Mutation trials on a minibinder against a Rhodanese-like domain-containing protein from Bacteroidales

The target is a Rhodanese-like domain-containing protein from Bacteroidales.

Target sequence: MKRLRNYFVMLTVAILALFGTSCSSDDSEELGPFVEYTEAQTFYDTYTSYKGAKALIDTREKSKYDAGHLEGADNMPADIYNTSDDNAQWSKDLLAKYPTNTCLFFYGTTSFQMTKAVAGRASRIGYGKENSRIYSKGYDALKSVWK
Starting binder, 94 residues: LSALEGMKFDVDDDQKRELVFQFQQYLVRLIRRAVEEGKSKEEIKELVREAAREFIETVRRFGINLDEYIKRLKKNQLEKEVERLYRKYKKRLQ

Modelled complex:
């Protein structure tokens, strides 16, 4: 049996296509707000030069975090099971760890929409757009620039 | 898409959570469209149940076990979310 790890996006599209969903649909829900970075060096430079309260947050599963993560990152695996921003345990845990004036720098897995979803959630529960920053291309690209 | 028939996917925990998230986003869009089409709350609940059944069957055909994650999506919470979204999108039409 052939393993298709590199085709996860295609798998998602294939499954959802059975329900008649269009990629260009005007039915799309905004995941934000957040500040998105697509260049690893810019994300790194912004984080390292940021002068206020800040946190680096790895949204991947614990086993991946334990196998290797960016120096200084806290692990908060993305939690999508509760659609209510305020009632989600992930939100309560975040607010318990970091005051809302903390600038949060999120990263996760390349192309994952759930990483964007939790960054947007953080913005909406009190941190605000400017304190919710996401690198959307994933851990593997970041580790090449992170000390 | 018929090229994927019979294929099995080795997915990890992050990928399972992402699949569930993508399906949740699909359900939100389904509910919004159904409200805009004038369907009743009960009709929408049935559409959601059917979509969820089809999703579960489809991922299982690809060899993906989501039982742990389905258990976390409590039945009562799903129906409460349908009602919440119904009221939200009904209000937007007014």
């Amino acid at each position: 049996m052939k393993r298709l790890r590199n085709y996860f996006v295609m798998l998602t599209v294939a499954i959802l296509a059975l329900f008649g969903t269009s990629c260009s649909s005007d039915d799309s829900e905004e995941l934000g707000p957040f500040v998105e970075y697509t260049e690893a060096q810019t994300f790194y430079d912004t984080y390292t030069s940021y002068k206020g309260a800040k946190a680096l947050i790895d949204t991947r599963e614990k086993s991946k975090y334990d196998a290797g993560h960016l120096e200084g990152a806290d692990n908060m695996p993305a939690d999508i099971y509760n659609t209510s921003d305020d009632n989600a345990q992930w939100s309560k845990d975040l607010l318990a760890k970091y005051p809302t004036n903390t600038c949060l720098f999120f990263y996760g897995t390349t192309s994952f929409q759930m990483t964007k979803a939790v960054a947007g959630r953080a913005s909406r529960i009190g941190y605000g757009k400017e304190n919710s920053r996401i690198y959307s291309k994933g851990y593997d690209a970041l580790k090449s620039v992170w000390k | 898409l018929s090229a994927l028939e019979g294929m099995k996917f080795d997915v990890d925990d992050d990928q399972k959570r992402e699949l569930v998230f993508q399906f949740q986003q699909y359900l939100v869009r389904l509910i919004r469209r159904a409200v805009e089409e004038g369907k009743s709350k009960e009709e929408i609940k049935e559409l959601v149940r059917e979509a969820a059944r089809e999703f579960i069957e489809t991922v299982r055909r690809f060899g993906i076990n989501l039982d742990e994650y389905i258990k976390r999506l409590k039945k009562n919470q799903l129906e409460k979310e349908v009602e919440r979204l119904y009221r939200k999108y009904k209000k937007r039409l007014q």

Every structure and binding outcome below was computed, the outcomes from predicted interface scores, and none has been measured.

Trial 1. The template, meaning the best design so far, is here the starting binder. Bearing the F9Y+D12E+D13Y+R17W substitutions, the binder is predicted to bind the target far less strongly, so the template stays. In the template, the binder's Phe9 (loop) packs on the target's Leu4 and Leu11, and Asp12 (loop) pairs with the target's Lys64. Asp13, at the start of helix 1, makes a backbone hydrogen bond to the target's Glu61, and Arg17 on the same helix uses its side chain to bond the backbone of the target's Ala78. The variant has no reliable modelled pose, so its new contacts are unknown. One likely factor is that Trp17 has no positive charge and less hydrogen-bonding capacity than arginine.

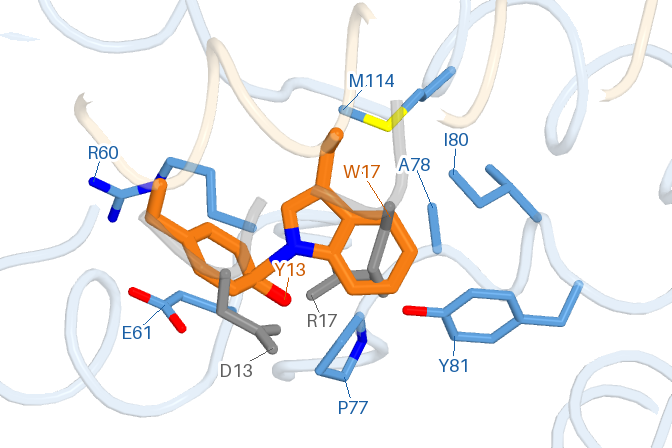
Close-up of R17W and D13Y, with the old side chains gray, the new ones orange and the target's residues blue, including Glu61, Ala78, Tyr81 and Met114. Dashes in these pictures mark polar contacts in a single prediction; a bond that most other predictions lack is treated as absent in the text.

Trial 2. Next to the template, the F21E+R32E variant is predicted to bind the target much worse, and neither mutation is kept. Phe21, on helix 1, sits against the target's Leu31, Ile80, Gln113, Met114 and Ala117. Arg32, further along that helix, packs on the target's Asp27 and hydrogen-bonds to its backbone. The model can't place the variant with any certainty. Both changes look unfavorable on charge: Glu21 would bring an acid to a mostly greasy patch, and Glu32 would bring one near Asp27. The two can't be separated here.

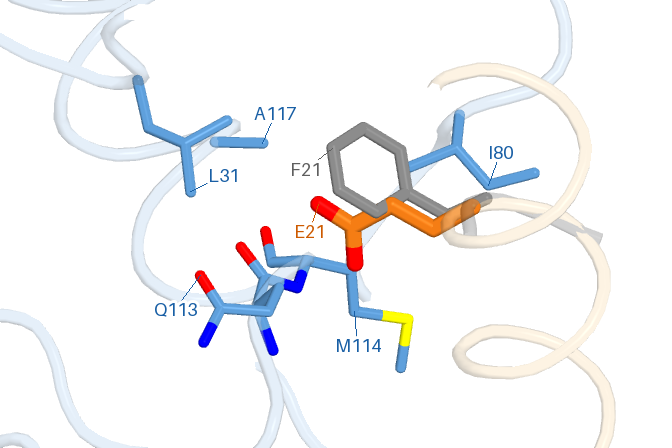
Close-up of F21E, with the variant laid onto the earlier design's pose, beside the target's Leu31, Ile80, Gln113, Met114 and Ala117.

Trial 3. When E18I+Q25D+R61L+Y69S is introduced into the template, binding to the target is predicted to be greatly weakened, and the template is unchanged. Glu18, on helix 1, packs on the target's Phe8, Phe112, Gln113 and Met114, and its side chain bonds the backbone of the last two. Gln25 only grazes the target, Arg61 on helix 2 has no lasting contact, and Tyr69 on helix 3 packs on the target's Tyr81. No trustworthy pose exists for the variant. Isoleucine can't form the hydrogen bonds Glu18 makes, which probably contributes.

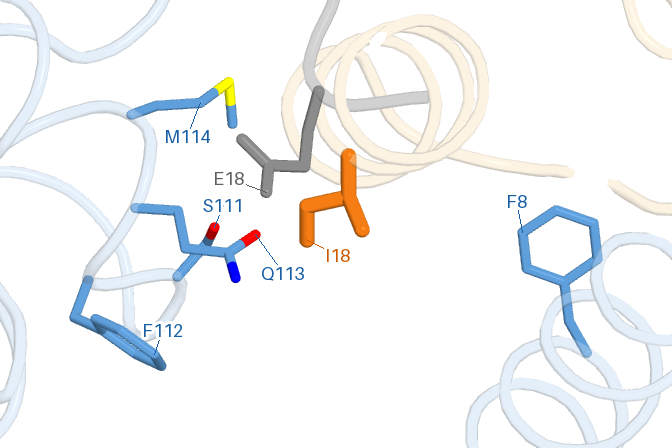
Close-up of E18I, with the target's Phe8, Ser111, Phe112, Gln113 and Met114.

Trial 4. D14E+F23M vs. the template (predicted binding): advantage to the variant. Both mutations are carried forward. Position 14 is on helix 1, and Glu14 keeps the salt bridge to the target's Lys64 and the side-chain bond to the backbone of Glu61, while adding a hydrogen bond to Thr109. It gives up packing on Met114. Met23, on the same helix, loses the contact Phe23 had with the target's Phe19. Elsewhere, the binder's Arg17 gains a salt bridge to the target's Glu61. The longer acid may simply reach more partners, though the pair was tested together.

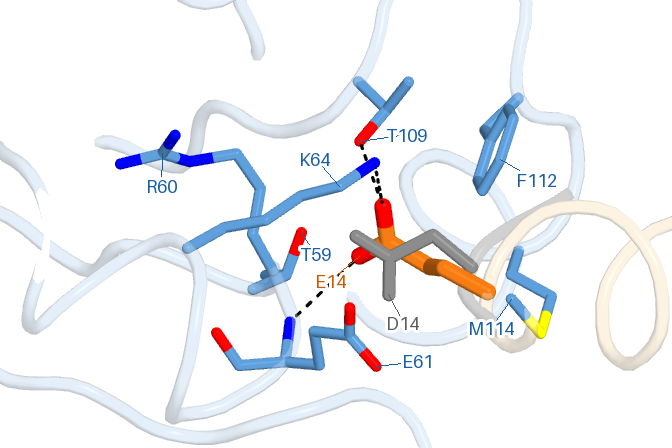
Close-up of D14E, with target residues including Arg60, Glu61, Lys64, Thr109 and Phe112.

Trial 5. I56T+Q77F in the binder, when compared with the template, is predicted to produce about equivalent binding, so the template stays as it is. Position 56, on helix 2, has no steady contact with the target before or after. On helix 3, Gln77 grazes the target's Tyr81, and Phe77 merely grazes Thr83 instead. The binder's Arg84 picks up a hydrogen bond to Thr83. With so little changing at the interface, a tie is unsurprising.

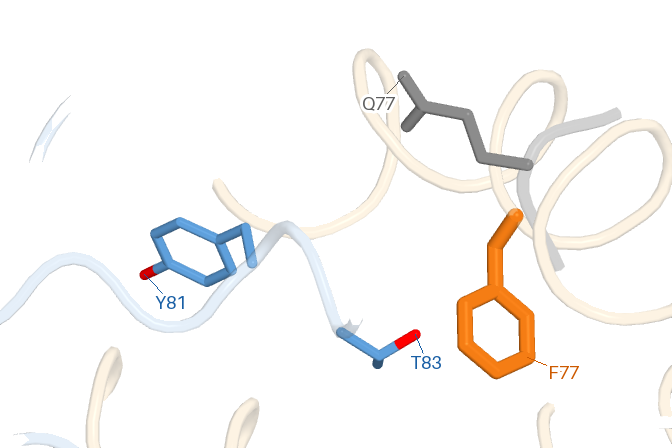
Close-up of Q77F, with the target's Tyr81 and Thr83.

Trial 6. Grafting E14R+L19M+R72K onto the template is predicted to loosen its grip on the target severely, and none of the three is kept. Glu14 has the salt bridge to the target's Lys64 and the bonds to Glu61 and Thr109. Leu19, also on helix 1, packs on the target's Phe8, and Arg72 on helix 3 packs on Tyr81. The variant's contacts can't be read, as its pose is unreliable. Arg14 would set a positive charge near the target's Arg60 and Lys64, so repulsion is a plausible cause.

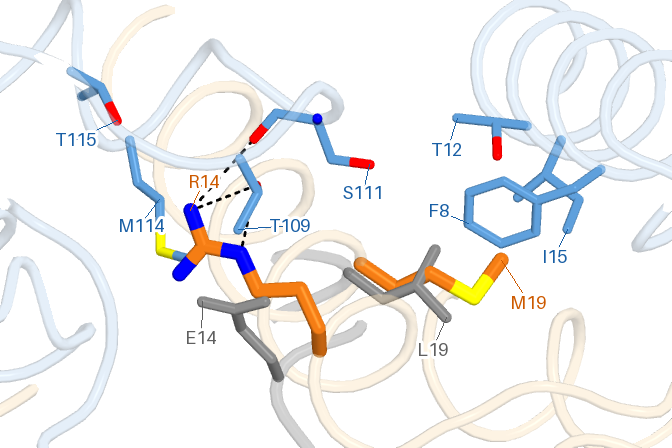
Close-up of E14R and L19M, with target residues including Phe8, Thr12, Thr109 and Met114.

Trial 7. Bearing the E14Y+E18D+Q25N+Y26V substitutions, the binder is predicted to bind the target far less strongly, and the template is retained. All four positions are on helix 1. Glu14 and Glu18 hold the polar contacts already described, Gln25 grazes the target's Leu31, and Tyr26 packs on Phe19. Again the model offers no dependable pose. Tyr14 has no charge to pair with Lys64, and that may matter, but four simultaneous changes leave the share of each unknown.

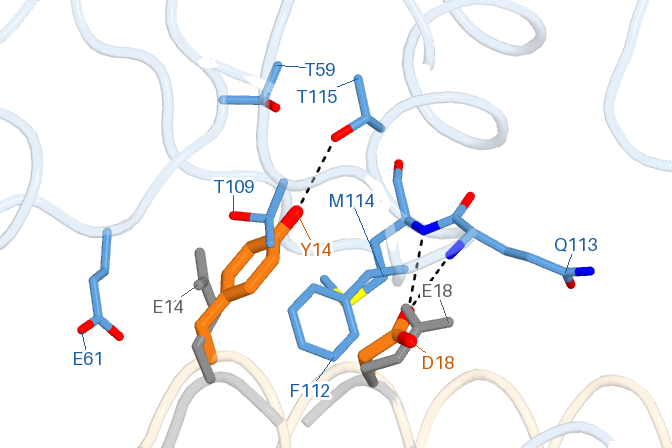
Close-up of E14Y and E18D, with target residues including Glu61, Thr109, Phe112, Gln113 and Met114.

Trial 8. Next to the template, the V11L+Q24R variant is predicted to bind the target about equally well, so neither mutation is adopted. In the loop before helix 1, Leu11 packs on the target's Phe8 just as Val11 did. On helix 1, Gln24 grazes the target's Ile80, whereas Arg24 packs on Tyr81 and Thr83 and its side chain bonds the backbone of Asn82. Against that, Arg24 lies near the target's Arg121, a like charge, and the binder's Glu14 loses its links to Lys64 and Thr109. These gains and losses may offset each other.

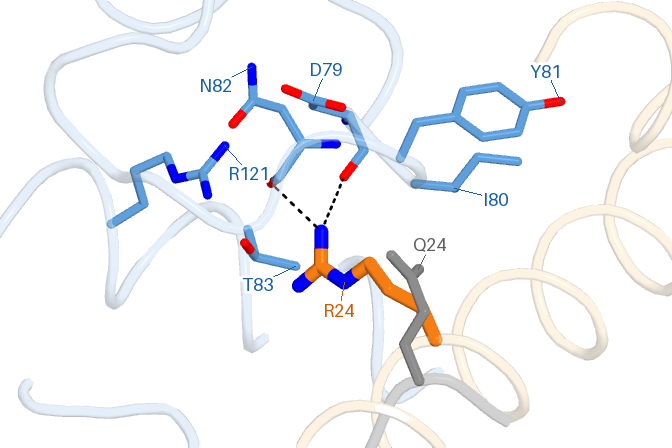
Close-up of Q24R, with the target's Asp79, Ile80, Tyr81, Asn82, Thr83 and Arg121.

Trial 9. When R32K+I56T+R72K is introduced into the template, binding to the target is predicted to be left essentially unchanged, and the template stands. Arg32 on helix 1 packs on the target's Asp26, and Lys32 has no steady contact. Position 56 touches nothing in either version. On helix 3, Arg72 packs on the target's Tyr81, while Lys72 loses that contact here. Both lysines keep the positive charge, which perhaps softens the losses.

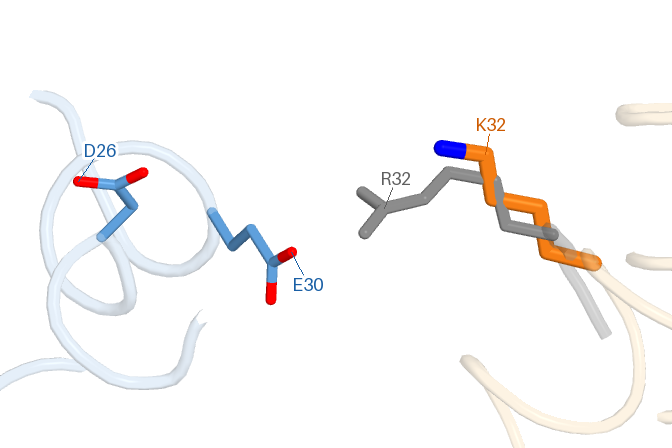
Close-up of R32K, with the target's Asp26 and Glu30.

Trial 10. Q24R+Q25E+R72K vs. the template (predicted binding): advantage to the variant. All three mutations enter the template. Arg24 bonds the backbone of the target's Asp79 and Asn82 and packs on Tyr81 and Thr83, despite the nearby Arg121. Glu25 has no steady contact, and Lys72 this time keeps the packing on Tyr81. The binder's Glu14 again loses its links to Lys64 and Thr109. Arg24's new contacts are the most visible gain, but Q24R came with a tie in trial 8, so the credit can't be assigned.

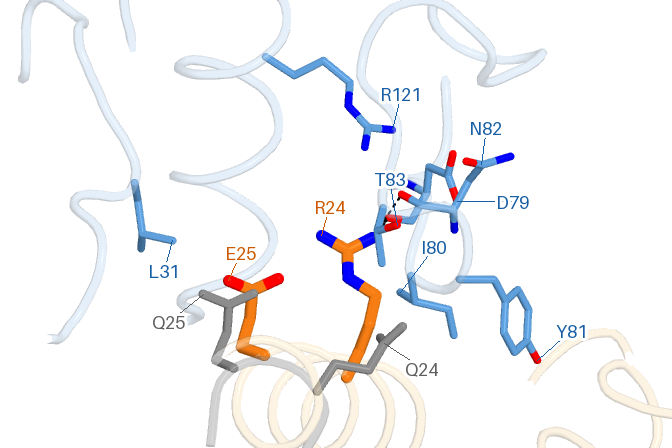
Close-up of Q24R and Q25E, with target residues including Leu31, Asp79, Tyr81, Asn82, Thr83 and Arg121.

Trial 11. R17M+L19E in the binder, when compared with the template, is predicted to produce much looser binding, and both are dropped. Arg17 packs on the target's Glu61, Ile80 and Met114 and bonds the backbone of Ala78 through its side chain. Leu19 packs on the target's Phe8. The variant's pose is too uncertain to interpret. Methionine can't replace arginine's charge or hydrogen bond, a likely part of the loss.

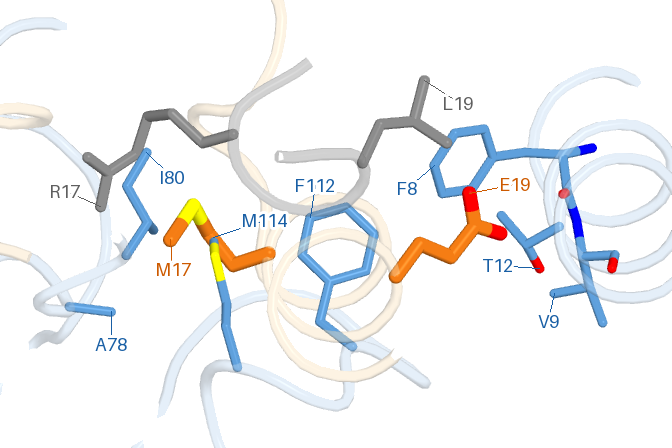
Close-up of R17M and L19E, with the variant laid onto the earlier design's pose, beside target residues including Phe8, Ala78, Ile80 and Met114.

Trial 12. Grafting E18F+F21L+F9L+F55L onto the template is predicted to loosen its grip on the target badly, and the template is kept. Glu18 and Phe21 hold their helix 1 contacts around the target's Gln113 and Met114. Phe9 packs on the target's Tyr7 and Leu11, and Phe55, on helix 2, on Ile15 and Phe19. No pose can be relied on for the variant. Three phenylalanines become smaller, non-aromatic leucines, which may cost packing, while Phe18 loses an acid.

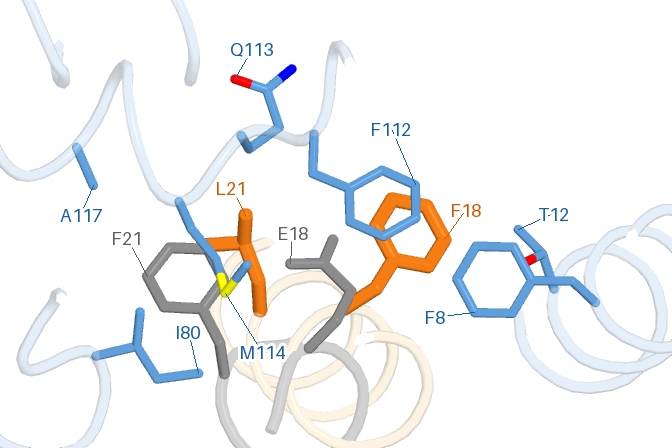
Close-up of E18F and F21L, with target residues including Phe8, Ile80, Phe112, Gln113, Met114 and Ala117.

Trial 13. Bearing the V11L+I56T+Q77F+K91R substitutions, the binder is predicted to bind the target more strongly, and all four are carried forward. Leu11 still packs on the target's Phe8, and positions 56 and 91 have no steady contact before or after. Phe77 now packs on the target's Thr83, where Gln77 had no steady contact. Nearby on helix 3, the binder's Asn76 gains a side-chain bond to the backbone of Tyr81, and Tyr69 packs on Ile80 but loses its backbone bond to Tyr81. More contact from helix 3 may help, yet I56T+Q77F only tied in trial 5, so no single mutation earns the credit.

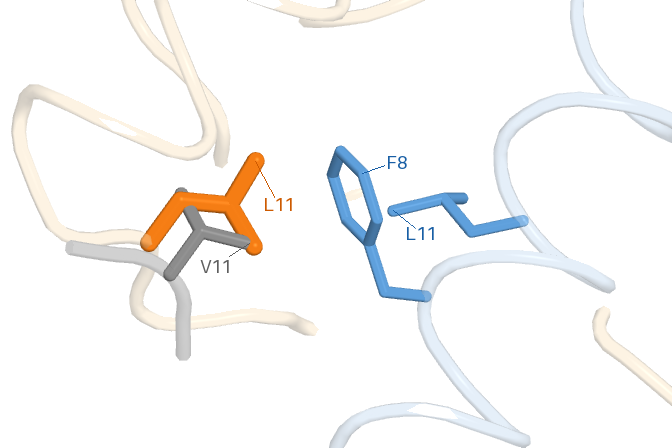
Close-up of V11L, with the target's Phe8 and Leu11.

Trial 14. Next to the template, the F21I+R29K+R84N variant is predicted to bind the target much worse, and nothing is carried over. Phe21 packs on the target's Ile80, Gln113, Met114 and Ala117. Arg29, on helix 1, forms a salt bridge with the target's Asp27, and Arg84, on helix 3, hydrogen-bonds to Thr83. The variant lacks a credible pose. Isoleucine is smaller than phenylalanine and not aromatic, so it may cover this patch less well.

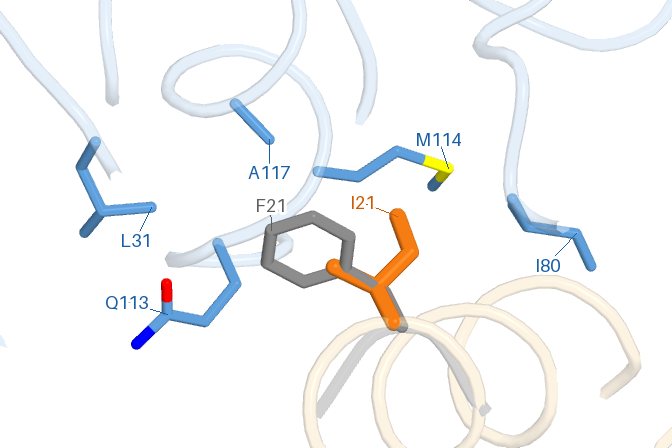
Close-up of F21I, with the target's Leu31, Ile80, Gln113, Met114 and Ala117.

Trial 15. When E18L+F21N+F62Y is introduced into the template, binding to the target is predicted to be greatly weakened, and the template remains. This time the contacts can be read. Leu18 keeps the target's Phe8 and Met114 but loses Phe112, Gln113 and both backbone bonds. Asn21 keeps Ile80 and Met114 but loses Gln113 and Ala117. On helix 2, Tyr62 holds the target's Leu11 and loses Ile15. The binder's Arg29 also loses its salt bridge to Asp27. Lost polar bonds and lost greasy packing probably both count.

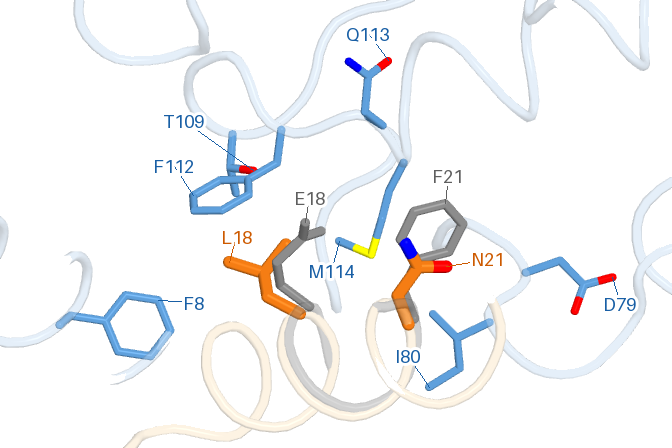
Close-up of E18L and F21N, with target residues including Phe8, Ile80, Phe112, Gln113 and Met114.

The overall best is the trial 13 design, predicted to bind far better than the start. It carries V11L, D14E, F23M, Q24R, Q25E, I56T, R72K, Q77F and K91R.

Final binder sequence: LSALEGMKFDLDDEQKRELVFQMREYLVRLIRRAVEEGKSKEEIKELVREAAREFTETVRRFGINLDEYIKKLKKNFLEKEVERLYRKYKRRLQ

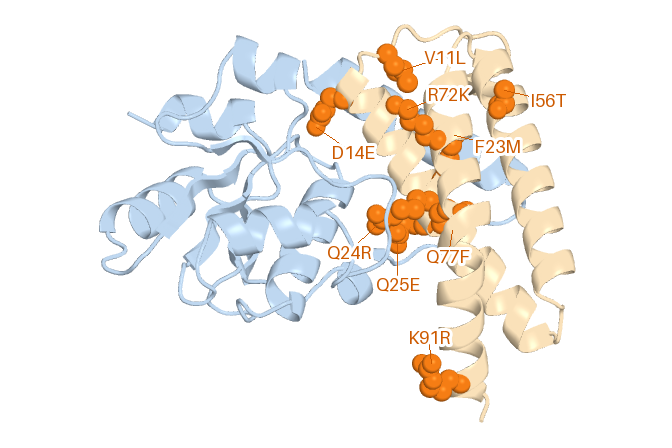
The whole final complex, with the target pale blue, the binder pale orange and the side chains that differ from the start shown as orange spheres.

What this target wants from a binder, as far as the predictions go, is a first helix that mixes acids, arginines and one large aromatic. They favor glutamate at 14, near the target's Lys64, and at 18, where it bonds the backbone of Gln113 and Met114; even aspartate at 18 appeared only in a much weaker variant. They favor phenylalanine at 21, since glutamate, leucine, isoleucine and asparagine all came with large losses, and arginine at 17, where tryptophan and methionine did too. Leucine at 19 suits the target's Phe8. Arginine at 24 and phenylalanine at 77 add contacts around residues 79 to 83, but each was in one tie and one improvement, so their worth is less certain. Positions 56 and 91 touch nothing steadily, and lysine is tolerated at 72. The predictions advise against losing the acid at 14 or 18, the aromatic at 21 or the positive charge at 17. Every trial combined mutations, so these remain leanings rather than isolated effects.